Biochemist: The target is the histidine biosynthesis bifunctional protein HisIE, possibly just one domain of it.

Target sequence: MSHSTDKEHLEEGSKLRLDYSKLKQVGTAQKNVLPVVVQDAVTREVLIMCYANRLALEKSIETRIATFWSTSRNELWVKGATSGDLLRVEEIRVNCEQNSVLYLVTPLGQGACHTKGSDHRSRKSCYYRRIDETGELGFLR

The starting design is a 74-residue minibinder: GVEKLKRIEEELMEQGSKLHAKRLAKAKKKHKSGKLSDEEYKEEVAKILEYAANFFRVIRKLYAELIAKAEAAQ

A model of the two together, with the target as the first chain:
Amino acid sequence: MSHSTDKEHLEEGSKLRLDYSKLKQVGTAQKNVLPVVVQDAVTREVLIMCYANRLALEKSIETRIATFWSTSRNELWVKGATSGDLLRVEEIRVNCEQNSVLYLVTPLGQGACHTKGSDHRSRKSCYYRRIDETGELGFLR
Amino acid sequence: GVEKLKRIEEELMEQGSKLHAKRLAKAKKKHKSGKLSDEEYKEEVAKILEYAANFFRVIRKLYAELIAKAEAAQ
């Protein structure tokens, strides 16, 4: 069984395969996280959504580098640490009920996504596909 | 202050060094097990080192800016 083939199909394919079990997985693995929306501070494009606990938020503030909590690995996750595609934190905002946050960032590398576009560069945003009128995925232009 | 920023920078550099060392060890294990050819192994190592260099360069640049701002505010 080829996991790399399945991952390529998931990230580069046109078949809709949403994982509705994600919040249950997060709640099972870690109870003290909240969602973080990450947005380009200049263009206002939404780049990625992640999770943070108190430690990850404190590290983001302290280091000025977007840091999250990996709910799958149960550890701090410095976004871009392996690739150099780090995100400088310009501002952190909170929602009205203080149960989600918004990181306004400046990308310091190619982009916020680990996937590569046709130019072989990291995609700027993880939201590079839309659900079309047939319920399948189309790539954004 | 400046001394705190310098300490945080060095902690990030150390964490990055450990992360990239783990990736090199994993690539070496794949090579020994036959999952990577000699040429694939060389390419994987070069990629890991390039990514590490990018990480260190970005951290040094960011912290040089933060430290300069902190020094100017004194």

Where does it sit?

Structural biologist: On a patch of helices and loops that includes target Glu62 through Ile65, Ala81 through Gly84, the hydrophobic Leu86 and Leu108, and the positively charged Arg88. Two binder helices lie against it. All structures and binding effects here are computed from a model's assessment of the interface, not measured.

Biochemist: Each candidate makes replacements in the best binder so far, the parent sequence, and is compared with it. What does Ile8Val do?

Structural biologist: It ranks worse. Ile8, on the binder's first helix, rests against target Glu62 and Thr63, and with valine the binder cannot be placed reliably. Valine is one carbon smaller, so thinner packing may be a cost in this sequence.

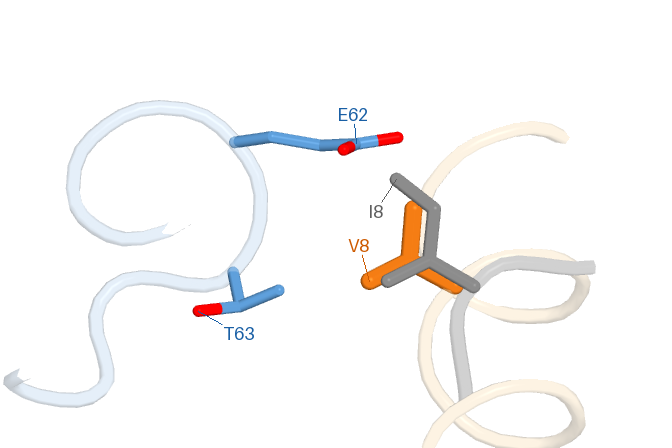
Binder Ile8Val beside target Glu62 and Thr63, with the old side chain gray, the new one orange and target residues blue. These views use one predicted model apiece and draw its polar contacts as dashes; the text goes by what most predictions agree on, which may be fewer bonds.

Biochemist: And Leu12Asn?

Structural biologist: That candidate is predicted to bind more weakly. Binder Leu12, a turn further along the first helix, touches target Thr63. The asparagine version has no dependable pose; a polar amide probably substitutes poorly for leucine's nonpolar surface.

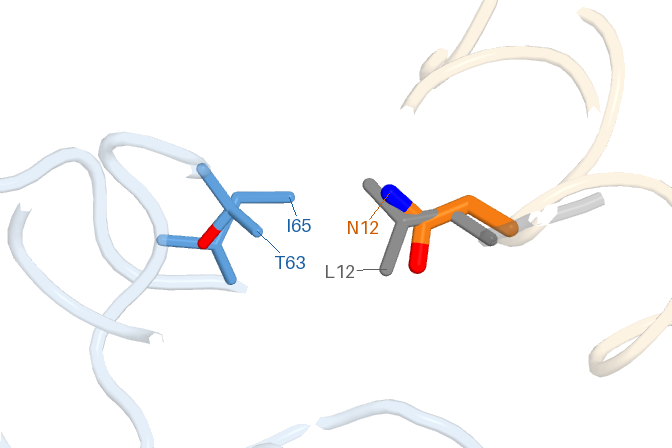
Binder Leu12Asn, overlaid on the parent's pose, near target Thr63 and Ile65.

Biochemist: What about Ile59Thr + Leu66Phe?

Structural biologist: The pair ranks worse. On the binder's second helix, Ile59 meets target Leu86 and Leu66 lies against target Arg64. Afterward the binding arrangement is uncertain. Threonine adds polarity to a hydrophobic contact and phenylalanine adds a rigid ring, so either could be responsible.

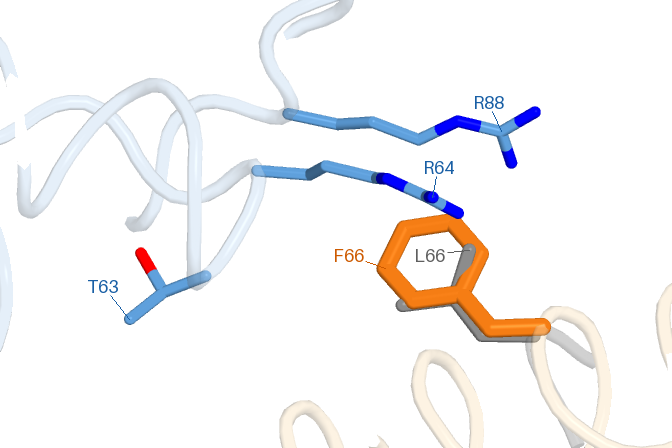
Binder Leu66Phe with target Thr63, Arg64 and Arg88.

Biochemist: How does Ile8Val + Phe55Tyr fare?

Structural biologist: It ranks about the same, and the parent sequence stays. Binder Val8 keeps the contacts with target Glu62 and Thr63, while Tyr55, on the second helix, covers target Ala81 and Leu86 as phenylalanine does. Binder Glu11 also comes near target Glu62, a like charge. Since Ile8Val alone ranks worse, tyrosine seems to compensate, though the contacts don't show how.

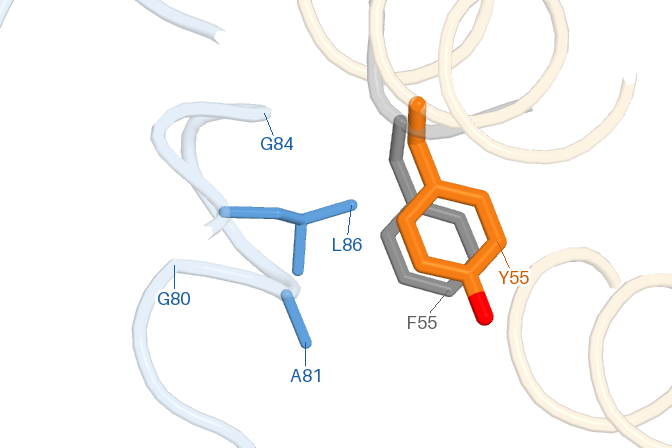
Binder Phe55Tyr among target Gly80, Ala81, Gly84 and Leu86.

Biochemist: What happens with Leu62His + Leu66Asn?

Structural biologist: Predicted binding is weaker. Binder Leu62, on the second helix, nestles against target Ile65 and Arg88, and binder Leu66 against target Arg64. No convincing complex emerges with the polar pair. Arginine has a hydrocarbon stretch below its charged tip, which may be why leucines suit this area.

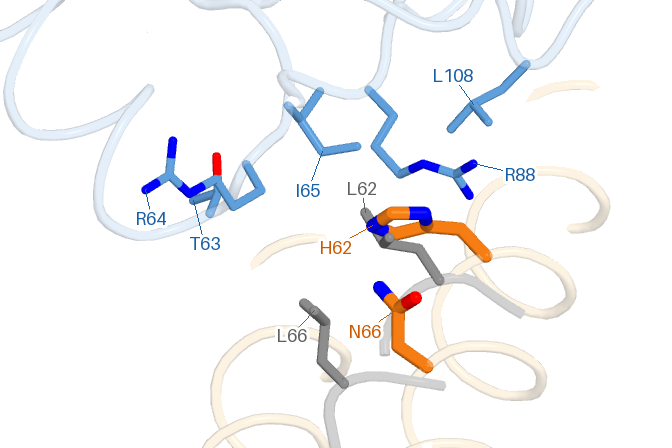
Binder Leu62His + Leu66Asn near target Arg64, Ile65, Arg88 and Leu108.

Biochemist: And Tyr63Trp?

Structural biologist: It ranks worse. Tyr63, on the binder's second helix, leans on target Thr63 and hydrogen-bonds to its backbone. Tryptophan leaves the binder's placement in doubt, plausibly because the larger ring, lacking a hydroxyl, cannot reproduce that bond's geometry.

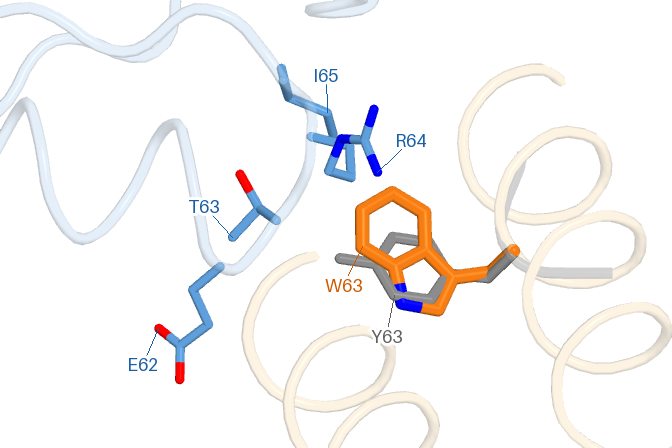
Binder Tyr63Trp, overlaid on the parent's pose, beside target Glu62 through Ile65.

Biochemist: What comes of Lys28Ala + Lys69Glu?

Structural biologist: This candidate ranks better and becomes the parent sequence. Binder position 28, on the first helix, has no lasting target contact before or after. Lys69 on the second helix has none either, but Glu69 forms a salt bridge with target Arg88. Binder Leu62 also gains target Leu108, while binder Leu12 loses target Thr63. Matching the arginine's charge is an appealing explanation, but neither replacement is tested alone.

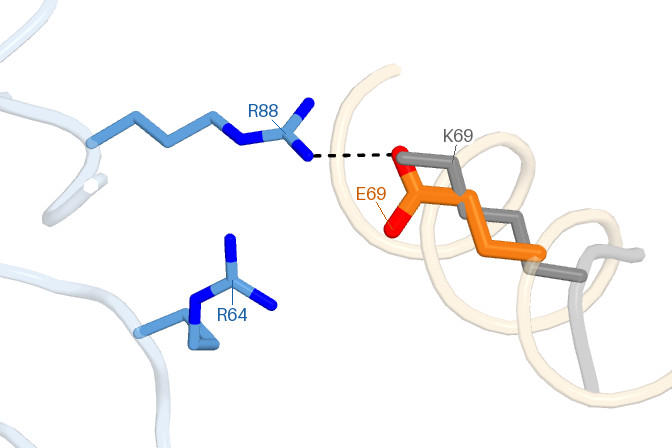
Binder Lys69Glu with target Arg64 and Arg88.

Biochemist: How about Tyr51Arg + Val58Trp?

Structural biologist: It ranks far worse. On the binder's second helix, Tyr51 contacts target Thr82 and Ser83, and Val58 contacts target Leu86 and Leu108. The candidate has no trustworthy pose. Tryptophan may be too bulky beside those leucines, although the new positive charge could also matter.

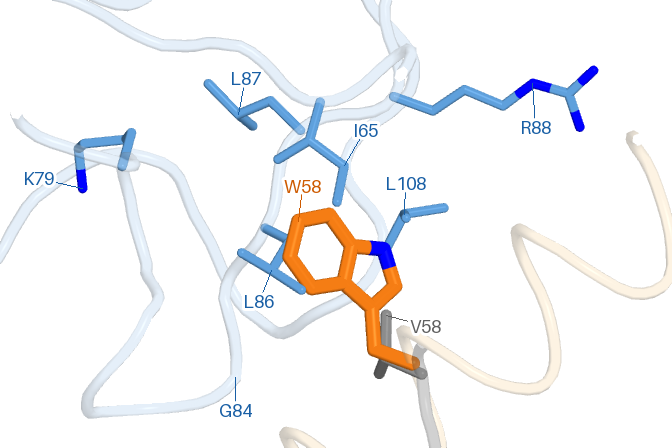
Binder Val58Trp, overlaid on the parent's pose, with target residues including Gly84, Leu86 and Leu108.

Biochemist: What does Leu66Ser do?

Structural biologist: It is predicted to bind much more weakly. Binder Leu66 lies along target Arg64, and with serine the model cannot settle on a complex. This single replacement shows that the position matters, probably because a small polar group cannot supply leucine's packing.

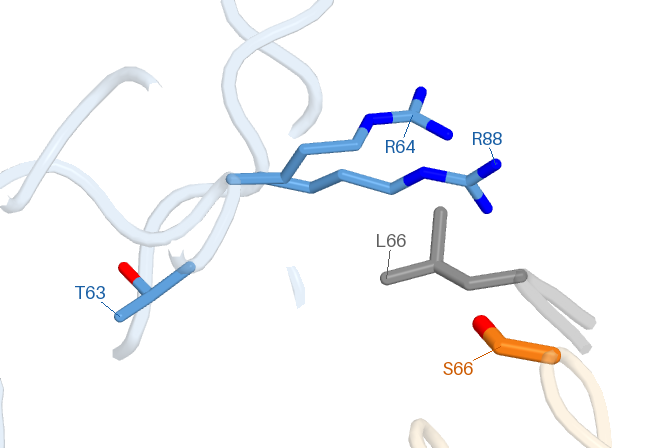
Binder Leu66Ser near target Thr63, Arg64 and Arg88.

Biochemist: And Ile8Tyr + Leu19Phe?

Structural biologist: That ranks far worse. In the parent sequence, Ile8 meets target Glu62 and Thr63, and Leu19, also on the first helix, meets target Ala81 and Thr82. With two aromatic rings there, the pose is unreliable. Crowding at either spot is possible.

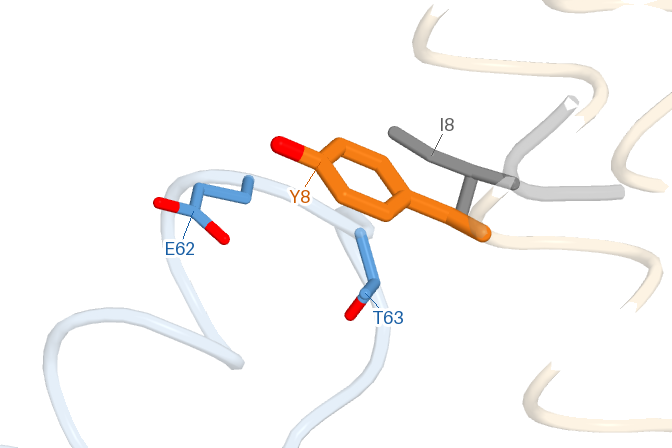
Binder Ile8Tyr beside target Glu62 and Thr63.

Biochemist: What about Ile8Tyr + His20Ser?

Structural biologist: Predicted binding is again much weaker. His20, on the binder's first helix, only grazes target Ala81 and Thr82 in this parent, and the new contacts cannot be assigned. Both candidates put tyrosine where binder Ile8 meets target Glu62 and Thr63, which casts suspicion on it without isolating it.

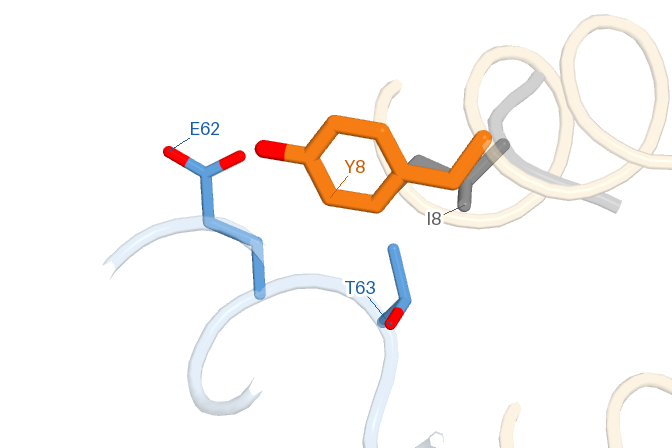
Target Glu62 and Thr63 with the binder's Ile8Tyr replacement.

Biochemist: Where does Ile8Glu + Phe55Tyr land?

Structural biologist: It ranks far worse. The pose is too uncertain to say whether binder position 55 still covers target Ala81 and Leu86. Tyrosine is tolerated there alongside Val8, so glutamate is the likelier problem: it replaces isoleucine's packing with a negative charge next to target Glu62.

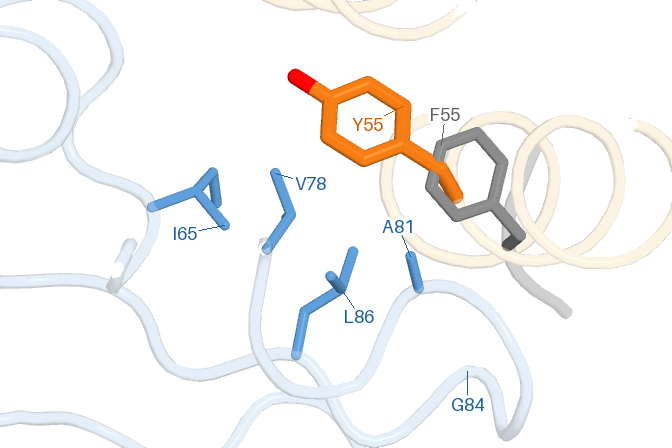
Binder Phe55Tyr with target Ile65, Val78, Ala81, Gly84 and Leu86.

Biochemist: And Glu65Gln + Leu66Met?

Structural biologist: The candidate is predicted to bind more weakly. Glu65, on the binder's second helix, makes a salt bridge with target Arg88, which neutral glutamine merely brushes. Binder Met66 retains leucine's contact with target Arg64. The lost charge pair is a reasonable suspect, though methionine may contribute.

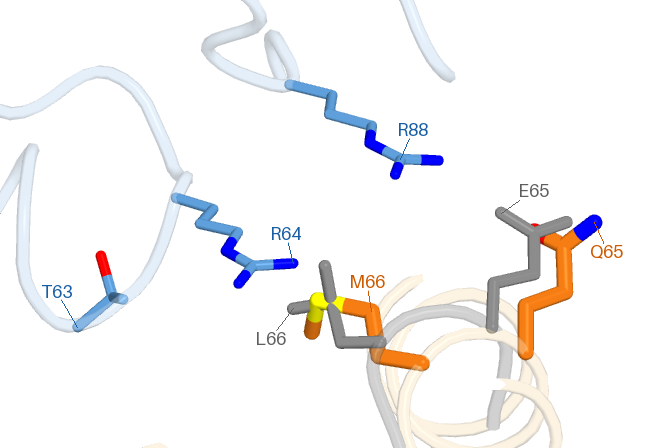
Binder Glu65Gln + Leu66Met near target Thr63, Arg64 and Arg88.

Biochemist: What does Val58Ala give?

Structural biologist: It is predicted to bind more tightly and is carried forward. Binder Val58 presses against target Leu86 and Leu108, whereas alanine only skims them and Gly84. Meanwhile, binder Leu12 regains target Thr63. Lighter local contact doesn't itself explain a gain, but a smaller side chain may let the helices seat more comfortably. That would fit the earlier result involving tryptophan here.

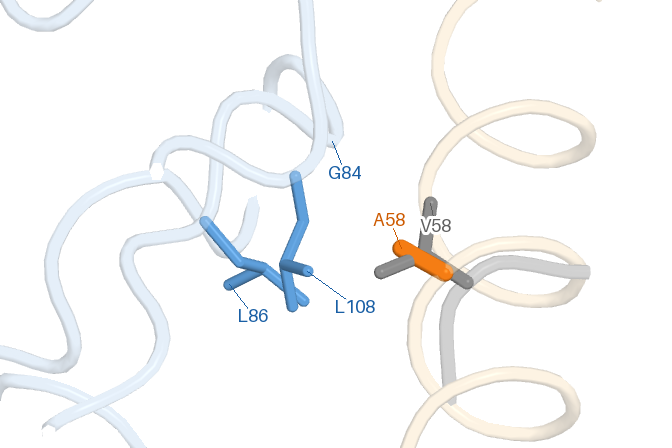
Binder Val58Ala facing target Gly84, Leu86 and Leu108.

Biochemist: How does Ile8Gln + Glu69Asp compare?

Structural biologist: It ranks far worse. The parent has Ile8 against target Glu62 and Thr63, and Glu69 paired with target Arg88; the candidate has no reliable placement. Glutamine makes a nonpolar position polar, and aspartate shortens the acid's reach. Either might hurt.

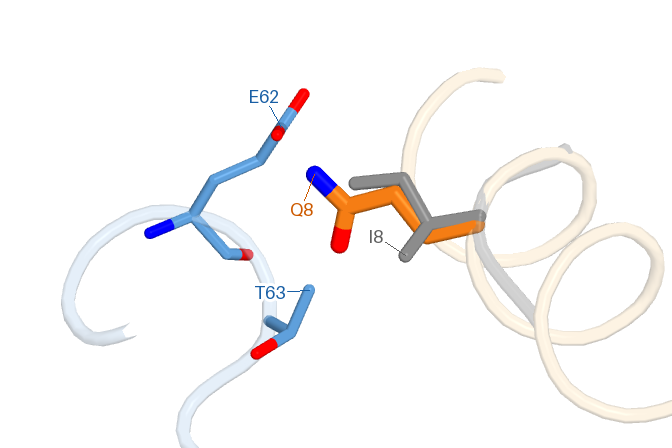
Binder Ile8Gln, overlaid on the parent's pose, beside target Glu62 and Thr63.

Biochemist: What about Tyr51Gly + Phe55Tyr?

Structural biologist: It ranks better, so both replacements enter the parent sequence. Binder Tyr51 rests on target Thr82 and Ser83, while glycine makes only glancing contact with those and Gly84. Binder Tyr55 keeps phenylalanine's contacts with target Ala81 and Leu86. Removing bulk might ease the fit, even though glycine usually destabilizes helices, or the added hydroxyl might help. The contacts don't settle it.

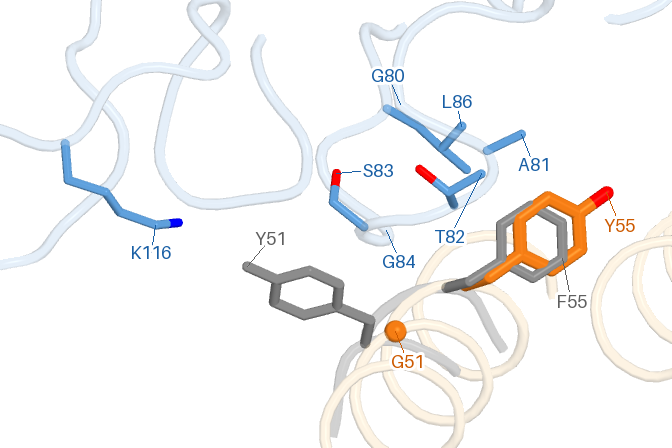
Binder Tyr51Gly + Phe55Tyr with target residues including Ala81, Thr82, Ser83, Gly84 and Leu86.

Biochemist: And Tyr63Glu?

Structural biologist: Binding is predicted to weaken. Binder Tyr63 hydrogen-bonds to the backbone of target Thr63, but glutamate finds no consistent partner. Elsewhere, binder Ala58 gains target Leu86, binder Lys61 gains target Leu108, and binder Glu69 forms a salt bridge with target Arg64. Those additions apparently don't make up for the tyrosine.

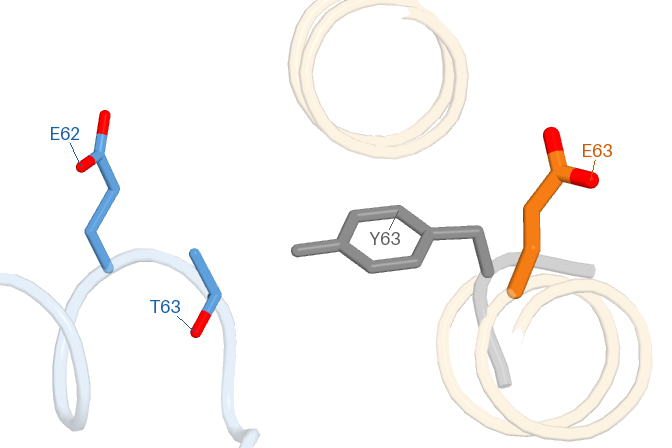
Binder Tyr63Glu near target Glu62 and Thr63.

Biochemist: What happens with Tyr63Asn + Glu69Asp?

Structural biologist: It ranks worse. Binder Asn63 loses the bond to target Thr63, probably being too short, while binder Asp69 preserves the salt bridge with target Arg88. Binder Ala58 picks up target Leu86, and binder Leu62 lets go of target Leu108. Losing tyrosine is the explanation most consistent with the other candidates, although aspartate isn't cleared.

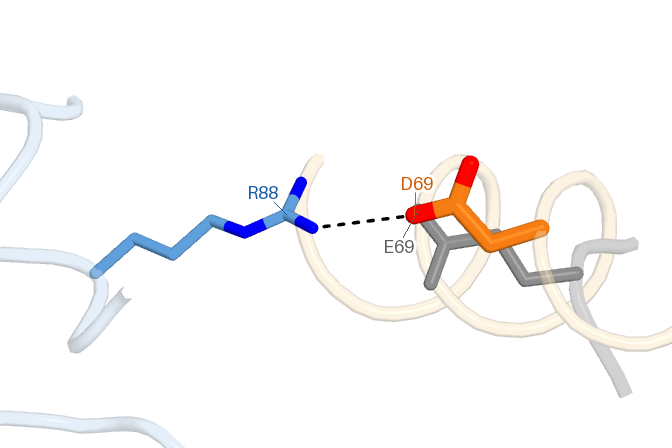
Binder Glu69Asp with target Arg88.

Biochemist: Which design is best overall?

Structural biologist: The one carrying Lys28Ala + Tyr51Gly + Phe55Tyr + Val58Ala + Lys69Glu. It ranks far better than the start, and its interface is predicted with confidence.

Its sequence is: GVEKLKRIEEELMEQGSKLHAKRLAKAAKKHKSGKLSDEEYKEEVAKILEGAANYFRAIRKLYAELIAEAEAAQ

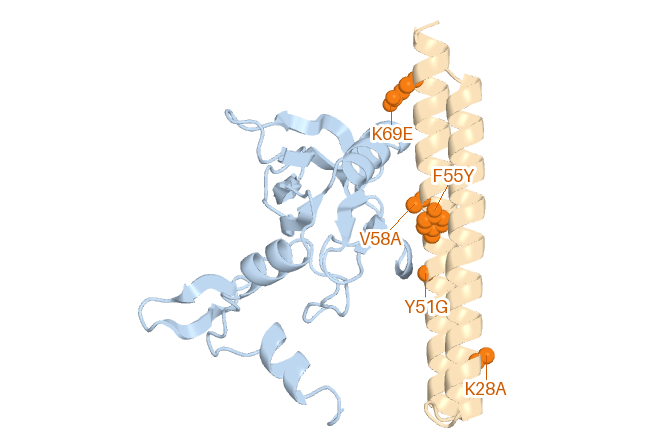
The final complex, with the target pale blue, the binder pale orange and side chains that differ from the start as orange spheres.

Biochemist: So what does this target want from a binder?

Structural biologist: The predictions favor medium-sized nonpolar side chains across much of the interface. On the binder's first helix, Ile8 meets target Glu62 and Thr63, Leu12 meets target Thr63 and Ile65, and Leu19 meets target Ala81. On the second, Ile59 meets target Leu86, Leu62 spans target Ile65, Arg88 and Leu108, and Leu66 lies along target Arg64.

They also favor an aromatic ring at binder position 55, over target Ala81 and Leu86, and a small alanine at binder position 58, beside target Leu108. Binder Gly51 is supported only together with Tyr55.

Among polar contacts, the preferred design has Tyr63 bonding to the backbone of target Thr63, and two acids, Glu65 and Glu69, pairing with target Arg88. Binder His20 and Arg23 bond to the backbones of target Ala81 and Thr82, respectively, though neither is varied alone.

The predictions argue most directly against small polar residues at binder positions 12 and 66, and against replacing Tyr63. Binder Ile8 is best kept too: valine alone ranks worse, and every pair with an aromatic, acidic or amide side chain there ranks far worse. On evidence from paired replacements only, they also discourage a bulky ring at binder position 58, polar residues at 59 and 62, and removing the charge at 65.